# Mutating a minibinder against a cytochrome c domain protein

How can a small helical protein hold a surface crowded with charge? The site considered here, on a Planctomycete-type cytochrome c domain-containing protein from a Bacteroidota bacterium, mixes aspartates and lysines with a few aromatic and aliphatic side chains. Water solvates charged groups well, so a binder has to replace the interactions it displaces.

Target sequence: MKIKITFTLFLTVAVLITRCKKESVDSIQCDTTGWIPDSIRYSNTVAPILSQHCTGCHNSTIMQGNVNLSGYDNAKKYADNDLLLGTMAHLKHYKKMPNDGTKVSHDKICKVKFWIDNGALNN

Starting binder, 70 residues: FREEVRRLYRDMLREFRDNLNAFLQHPQPDEDDEDDEEEIREAARRILRRAQRNFLRRVAEELIRRLLQQ

In silico complex, binder last:
Amino acid sequence: MKIKITFTLFLTVAVLITRCKKESVDSIQCDTTGWIPDSIRYSNTVAPILSQHCTGCHNSTIMQGNVNLSGYDNAKKYADNDLLLGTMAHLKHYKKMPNDGTKVSHDKICKVKFWIDNGALNN
Amino acid sequence: FREEVRRLYRDMLREFRDNLNAFLQHPQPDEDDEDDEEEIREAARRILRRAQRNFLRRVAEELIRRLLQQ
Repeated sequence: MKIKITFTLFLTVAVLITRCKKESVDSIQCDTTGWIPDSIRYSNTVAPILSQHCTGCHNSTIMQGNVNLSGYDNAKKYADNDLLLGTMAHLKHYKKMPNDGTKVSHDKICKVKFWIDNGALNN
Repeated sequence: FREEVRRLYRDMLREFRDNLNAFLQHPQPDEDDEDDEEEIREAARRILRRAQRNFLRRVAEELIRRLLQQ
């Protein structure tokens, strides 16, 4: 049996999975025309957004709701379990954040989503 | 190589389970809405997709590392 056939099938499946699922599931509509993954980073975009809107109540001291968003490792955890984006965007099944009834601007929500969709890298 | 990929796959399943459990334990504002089940399923699909992407990235990094070392 030739290993080339197995390798080709594996590569084809991997490409199909990444294309279809990424495009078909996102309920937040964002226009990312002209956005470059390397220009929307944790350090220059996501961390400032979280600092401005979230970590006043969700830090290592206060931990409101048992949630800490200070630092990359904590932010990545909530990016990967869907709670960061879902709560910021006020999606139906998520507790709405910030607690004061305001909503982070759509542009900032889309930047966070773009960072998450690109792997939530510590960049 | 096969053993490292198997380990990475187990990590992916653990990440999915842990992240889904965290999502499900989060307080829900609309507990009485039966349409929430579809939203929960969509969230689970996103969580799974993120775990799968992490797995594929790690497998690709391991493959590249082995090819460069020969």

All structures and changes in binding were computational predictions, with none measured at the bench. Each candidate carried mutations in the binder and was compared with the running best, initially the starting design, which could not be placed reliably on the target.

## D33W + A43F

D33W + A43F ranked worse than the start. The mutations put large aromatics in the binder's loop and second helix, respectively. Neither design docked convincingly, so contacts could not explain the decline.

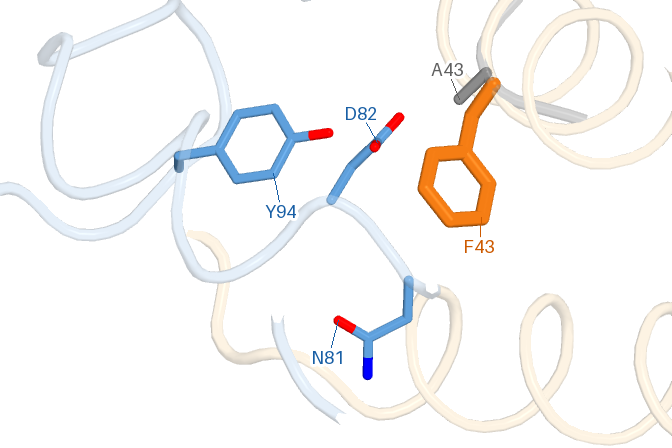
A43F near target N81, D82 and Y94, with the old binder overlaid on the new pose (old side chain gray, new orange, target residues blue). These views use one predicted model apiece and draw its polar contacts as dashes; the text counts only contacts that most of the models share.

## F23Y

With F23Y, predicted affinity rose. The complex now had a credible pose, in which Y23, on the binder's first helix, rested against target Y94. Tyrosine keeps the aromatic ring and adds a hydroxyl, which may suit a partly polar surface. This became the running best.

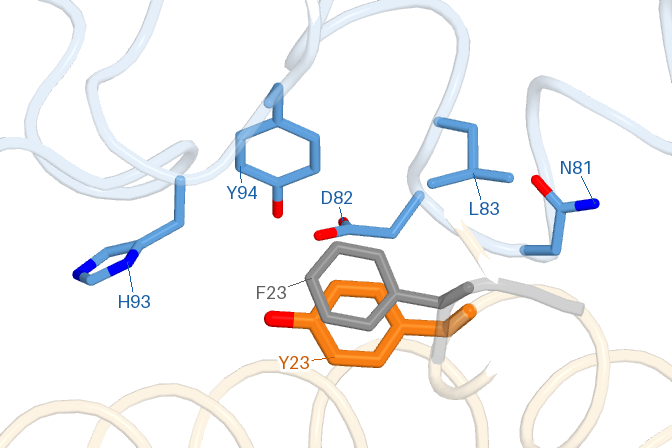
F23Y with target N81, D82, L83, H93 and Y94.

## E42R

E42R left predicted affinity about level and was not kept. The glutamate in the second helix had grazed target S24, and arginine grazed S24 and D26. Such marginal contact probably made the charge reversal unimportant.

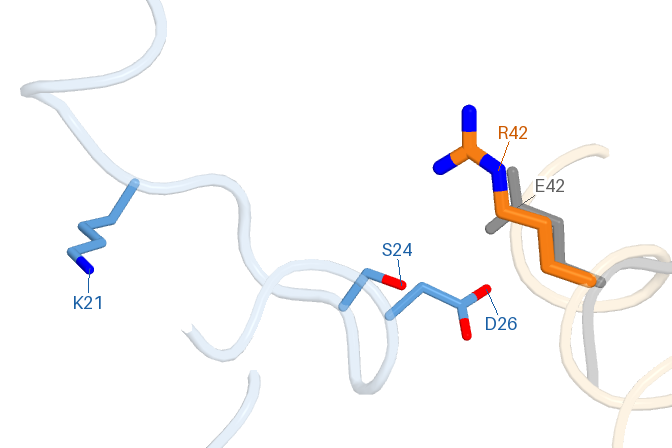
E42R with target K21, S24 and D26.

## F1L + N21Q

F1L + N21Q was expected to enhance affinity and was carried forward. Neither the binder's N-terminal residue nor position 21 in its first helix touched the target consistently, before or after. A salt bridge appeared between binder R49 and target D26, suggesting an indirect effect that could not be assigned to either mutation.

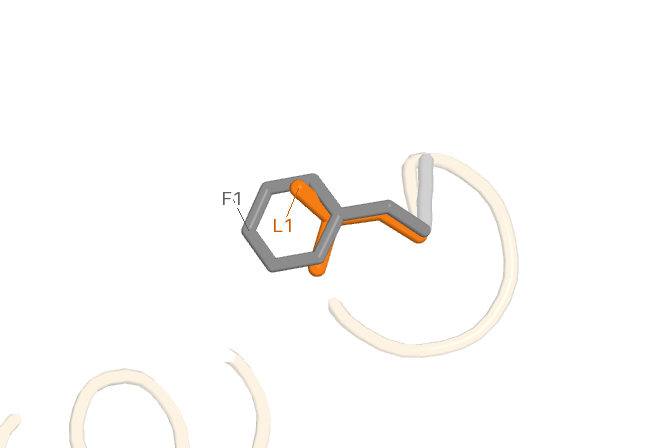
F1L, with no target residue close enough to draw.

## A22N + R53L

A22N + R53L ranked far worse and was discarded. In the first helix, A22 had nestled against target N81. In the second, R53 had hydrogen-bonded to the backbone of target D117 and lain against G119. Afterward, no reliable pose remained. Asparagine may have crowded a tight spot, and leucine cannot donate a side-chain hydrogen bond, so either could have been responsible.

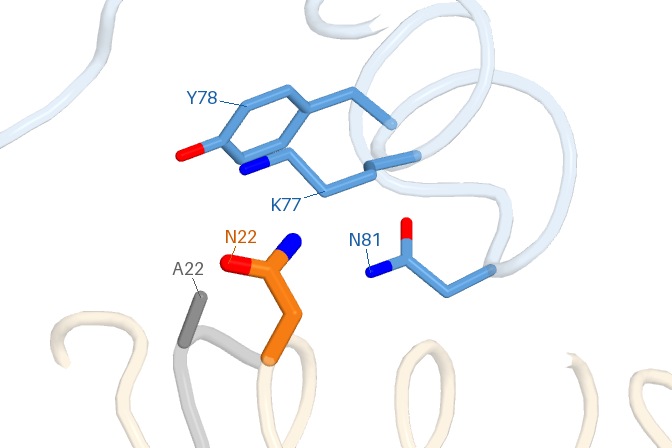
A22N with target K77, Y78 and N81.

## L67A

L67A made no appreciable difference to the ranking and was not adopted. Near the end of the binder's second helix, neither leucine nor alanine engaged the target.

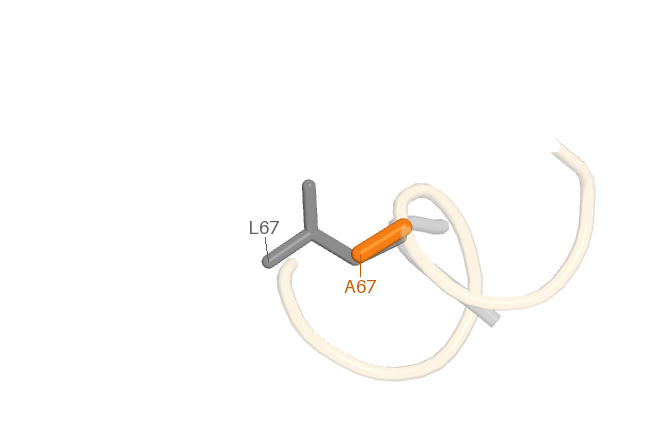
L67A, with no target residue near enough to show.

## P27W + R66Q

The P27W + R66Q candidate was expected to be a stronger binder and became the running best. In the loop, proline had only brushed target K95, whereas tryptophan lay against target H93. Neighboring binder Q28 gained hydrogen bonds with H93, including a backbone-to-backbone one, and contact with target Y94, while binder R46 lost its hydrogen bond to Y94.

Removing proline's constraint may have let the loop settle along the target. Position 66, in the second helix, stayed off the interface, but the mutations were not tested separately.

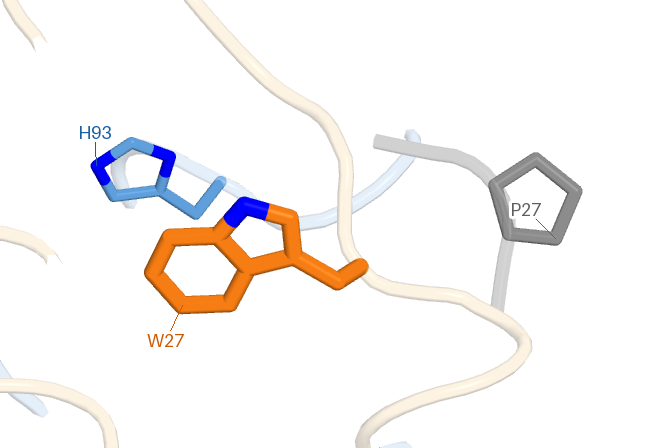
P27W beside target H93, with the old binder overlaid on the new pose.

## L67A on the updated binder

Predicted affinity again held steady with L67A. Both side chains still lacked any lasting contact with the target, and leucine stayed.

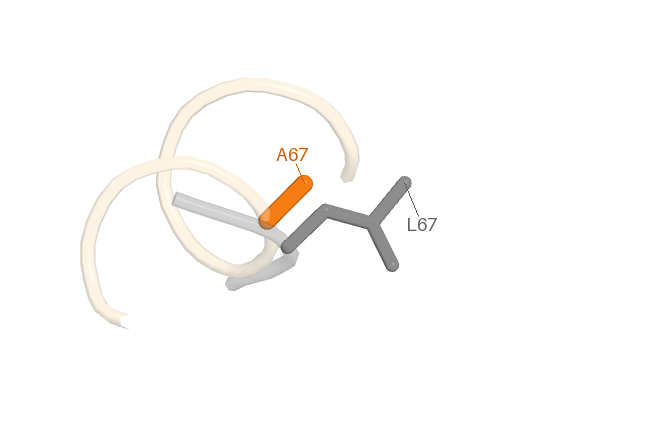
L67A, with the old binder overlaid on the new pose and no target residue within drawing range.

## N19S

N19S ranked about the same and was set aside. In the first helix, asparagine had touched target D80 and N81, while the shorter serine reached only N81. Binder E42 also came near the similarly charged target D26. Neither shift seemed to matter much.

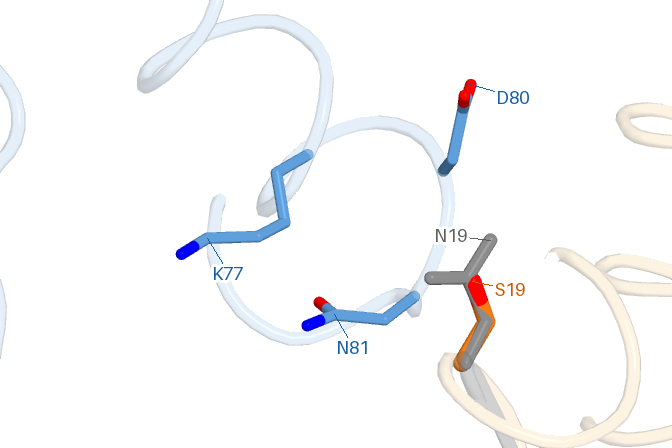
N19S with target K77, D80 and N81.

## R46I

R46I was expected to reduce affinity and was dropped. From the second helix, arginine had lain against target V25 and D26 and formed salt bridges with D26 and D82. Isoleucine preserved the packing but not the charge pairing. Binder R50 also lost its hydrogen bond to the target D80 backbone, and binder E42 approached D26. Nonpolar contact alone apparently served this acidic patch poorly.

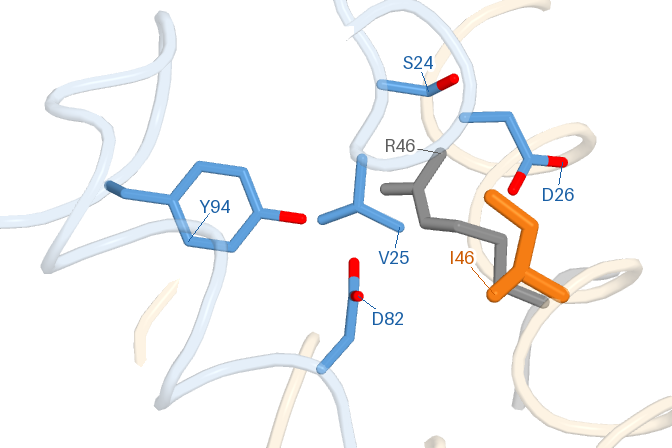
R46I with target S24, V25, D26, D82 and Y94.

## D30E

D30E had no clear effect on predicted affinity, so aspartate remained. Both loop side chains touched target K92 and H93, but the longer glutamate lost the salt bridge to K92, and binder E42 again neared target D26. That bridge was probably dispensable.

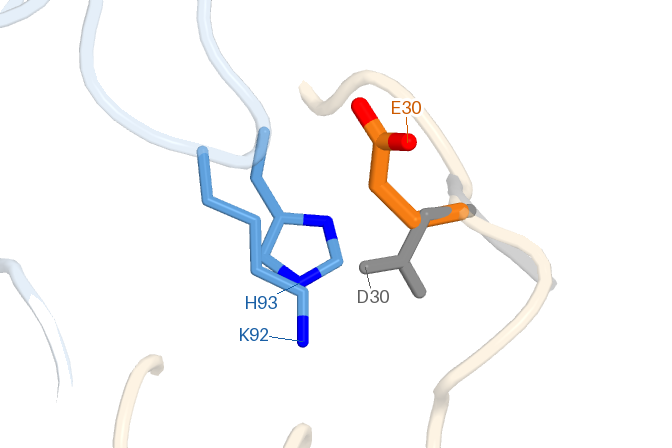
D30E with target K92 and H93.

## E39V

Predicted affinity rose with E39V, which joined the running best. This second-helix position traded a hydrogen bond to target H93 for contact with target K22, and binder D30 lost touch with H93. Valine may have suited the hydrocarbon stretch of the lysine, while avoiding the cost of stripping water from a carboxylate.

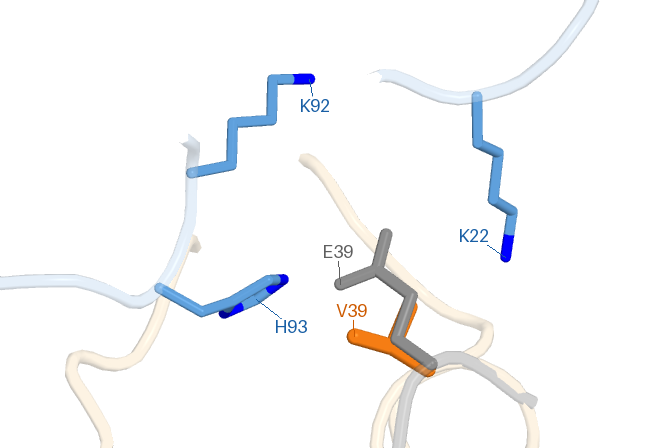
E39V with target K22, K92 and H93.

## Y23I + I47Y

Y23I + I47Y was expected to be a much weaker binder and went no further. Y23 had met target Y94, and I47, in the second helix, had fitted against target N81 and D82. With these side chains swapped, the pose became uncertain. Losing the ring at 23, crowding at 47, or both could account for this.

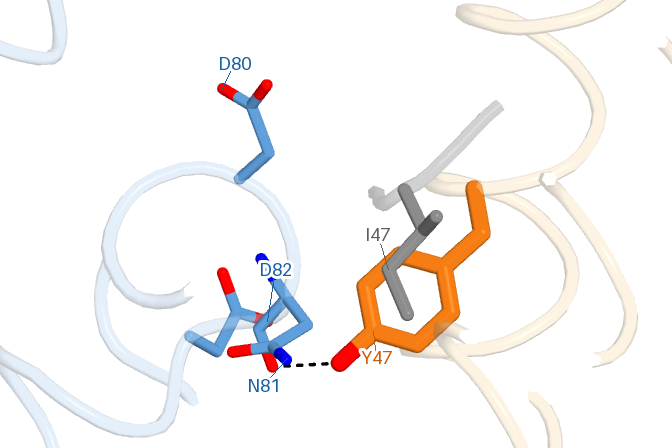
I47Y with target D80, N81 and D82.

## W27F + N54D

W27F + N54D ranked level with the running best and was not retained. Phenylalanine preserved the loop's contact with target H93. In the second helix, N54 had hydrogen-bonded to target K76 and D80. Aspartate formed a salt bridge with K76 but faced the negative charge of D80, effects that may have canceled. Binder V39 also reached H93, and binder R57 no longer sat near the positive K76.

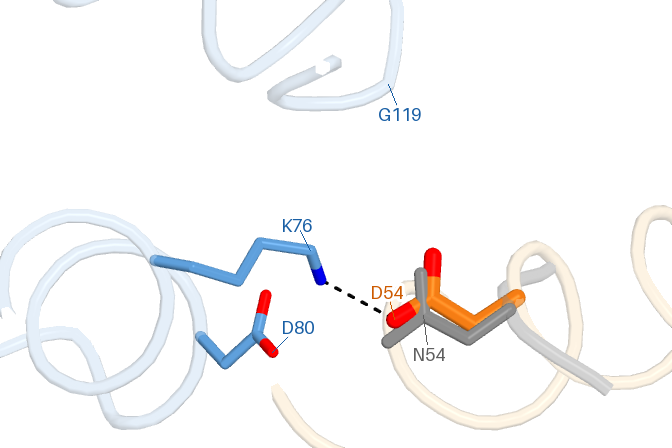
N54D with target K76, D80 and G119.

## R46Y

R46Y caused a large fall in predicted affinity and was rejected. Tyrosine touched target V25 and D82 and hydrogen-bonded to the A79 backbone, but gave up arginine's salt bridges. Binder R50 lost its hydrogen bonds to the target A79 and D80 backbones, and binder A22 left target N81.

Binder D30 and V39 gained contact with target H93, and binder D35 paired with target K92, without compensating. As with isoleucine, lost charge was a likely cause, perhaps compounded here by a rigid ring displacing its neighbors.

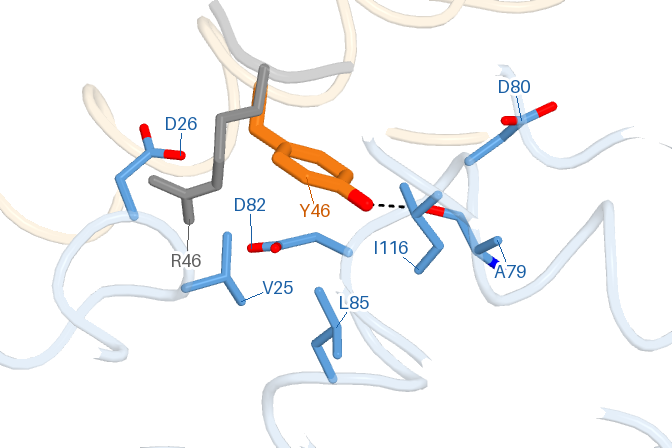
R46Y with target V25, D26, A79, D80, D82, L85 and I116.

## R53H + N54H

R53H + N54H ranked worse and was not kept. Arginine had hydrogen-bonded to the backbones of target I116 and D117, whereas histidine merely skimmed N118 and G119. H54 kept the hydrogen bonds to target K76 and D80 and added packing against K76, from which binder R57 withdrew. Shorter reach at 53 seemed the likelier cause, though it was not isolated.

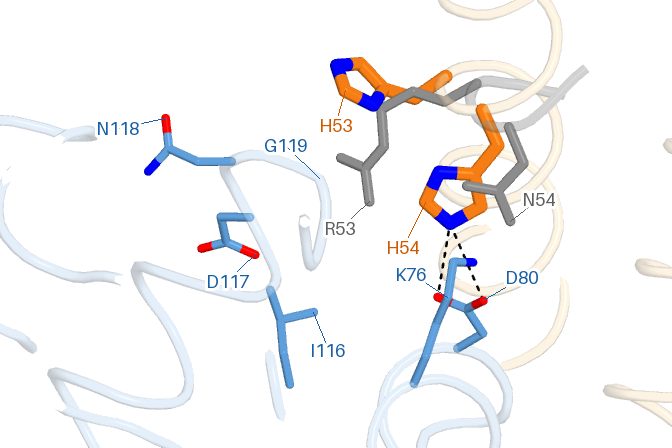
R53H + N54H with target K76, D80, I116, D117, N118 and G119.

## The overall best design

The best design combined F1L + N21Q + F23Y + P27W + E39V + R66Q. It ranked far better than the start and had a confidently predicted interface.

Final binder: LREEVRRLYRDMLREFRDNLQAYLQHWQPDEDDEDDEEVIREAARRILRRAQRNFLRRVAEELIRQLLQQ

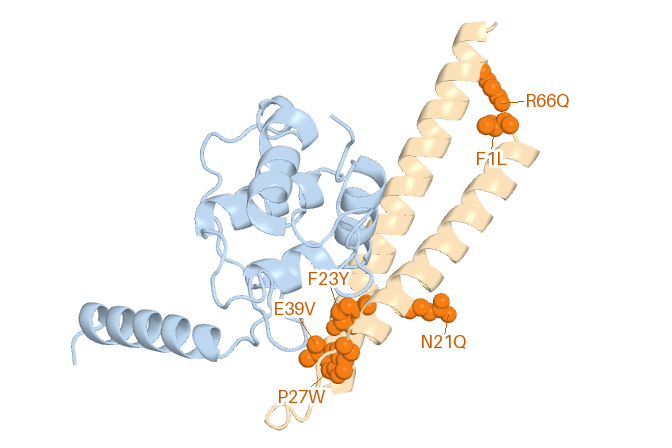
The final complex, with the target pale blue, the binder pale orange and side chains differing from the start as orange spheres.

## What the target wants from a binder

The predictions favored arginines along the binder's second helix. The clearest case was R46, pairing with target D26 and D82. R50 also bridged to D82 and bonded to the target backbone, while R53 reached the backbone of target I116 and D117. Position 54 appeared to accept several polar side chains beside target K76 and D80.

Around target H93 and Y94, the favored arrangement was tyrosine at binder position 23, an aromatic at 27 and close backbone contact from Q28. Valine was preferred to glutamate at 39, beside target K22.

The predictions argued against uncharged replacements for R46. On the less certain evidence of paired mutations, they also argued against shortening R53, removing the ring at 23, or enlarging A22 and I47, which both sat against target N81.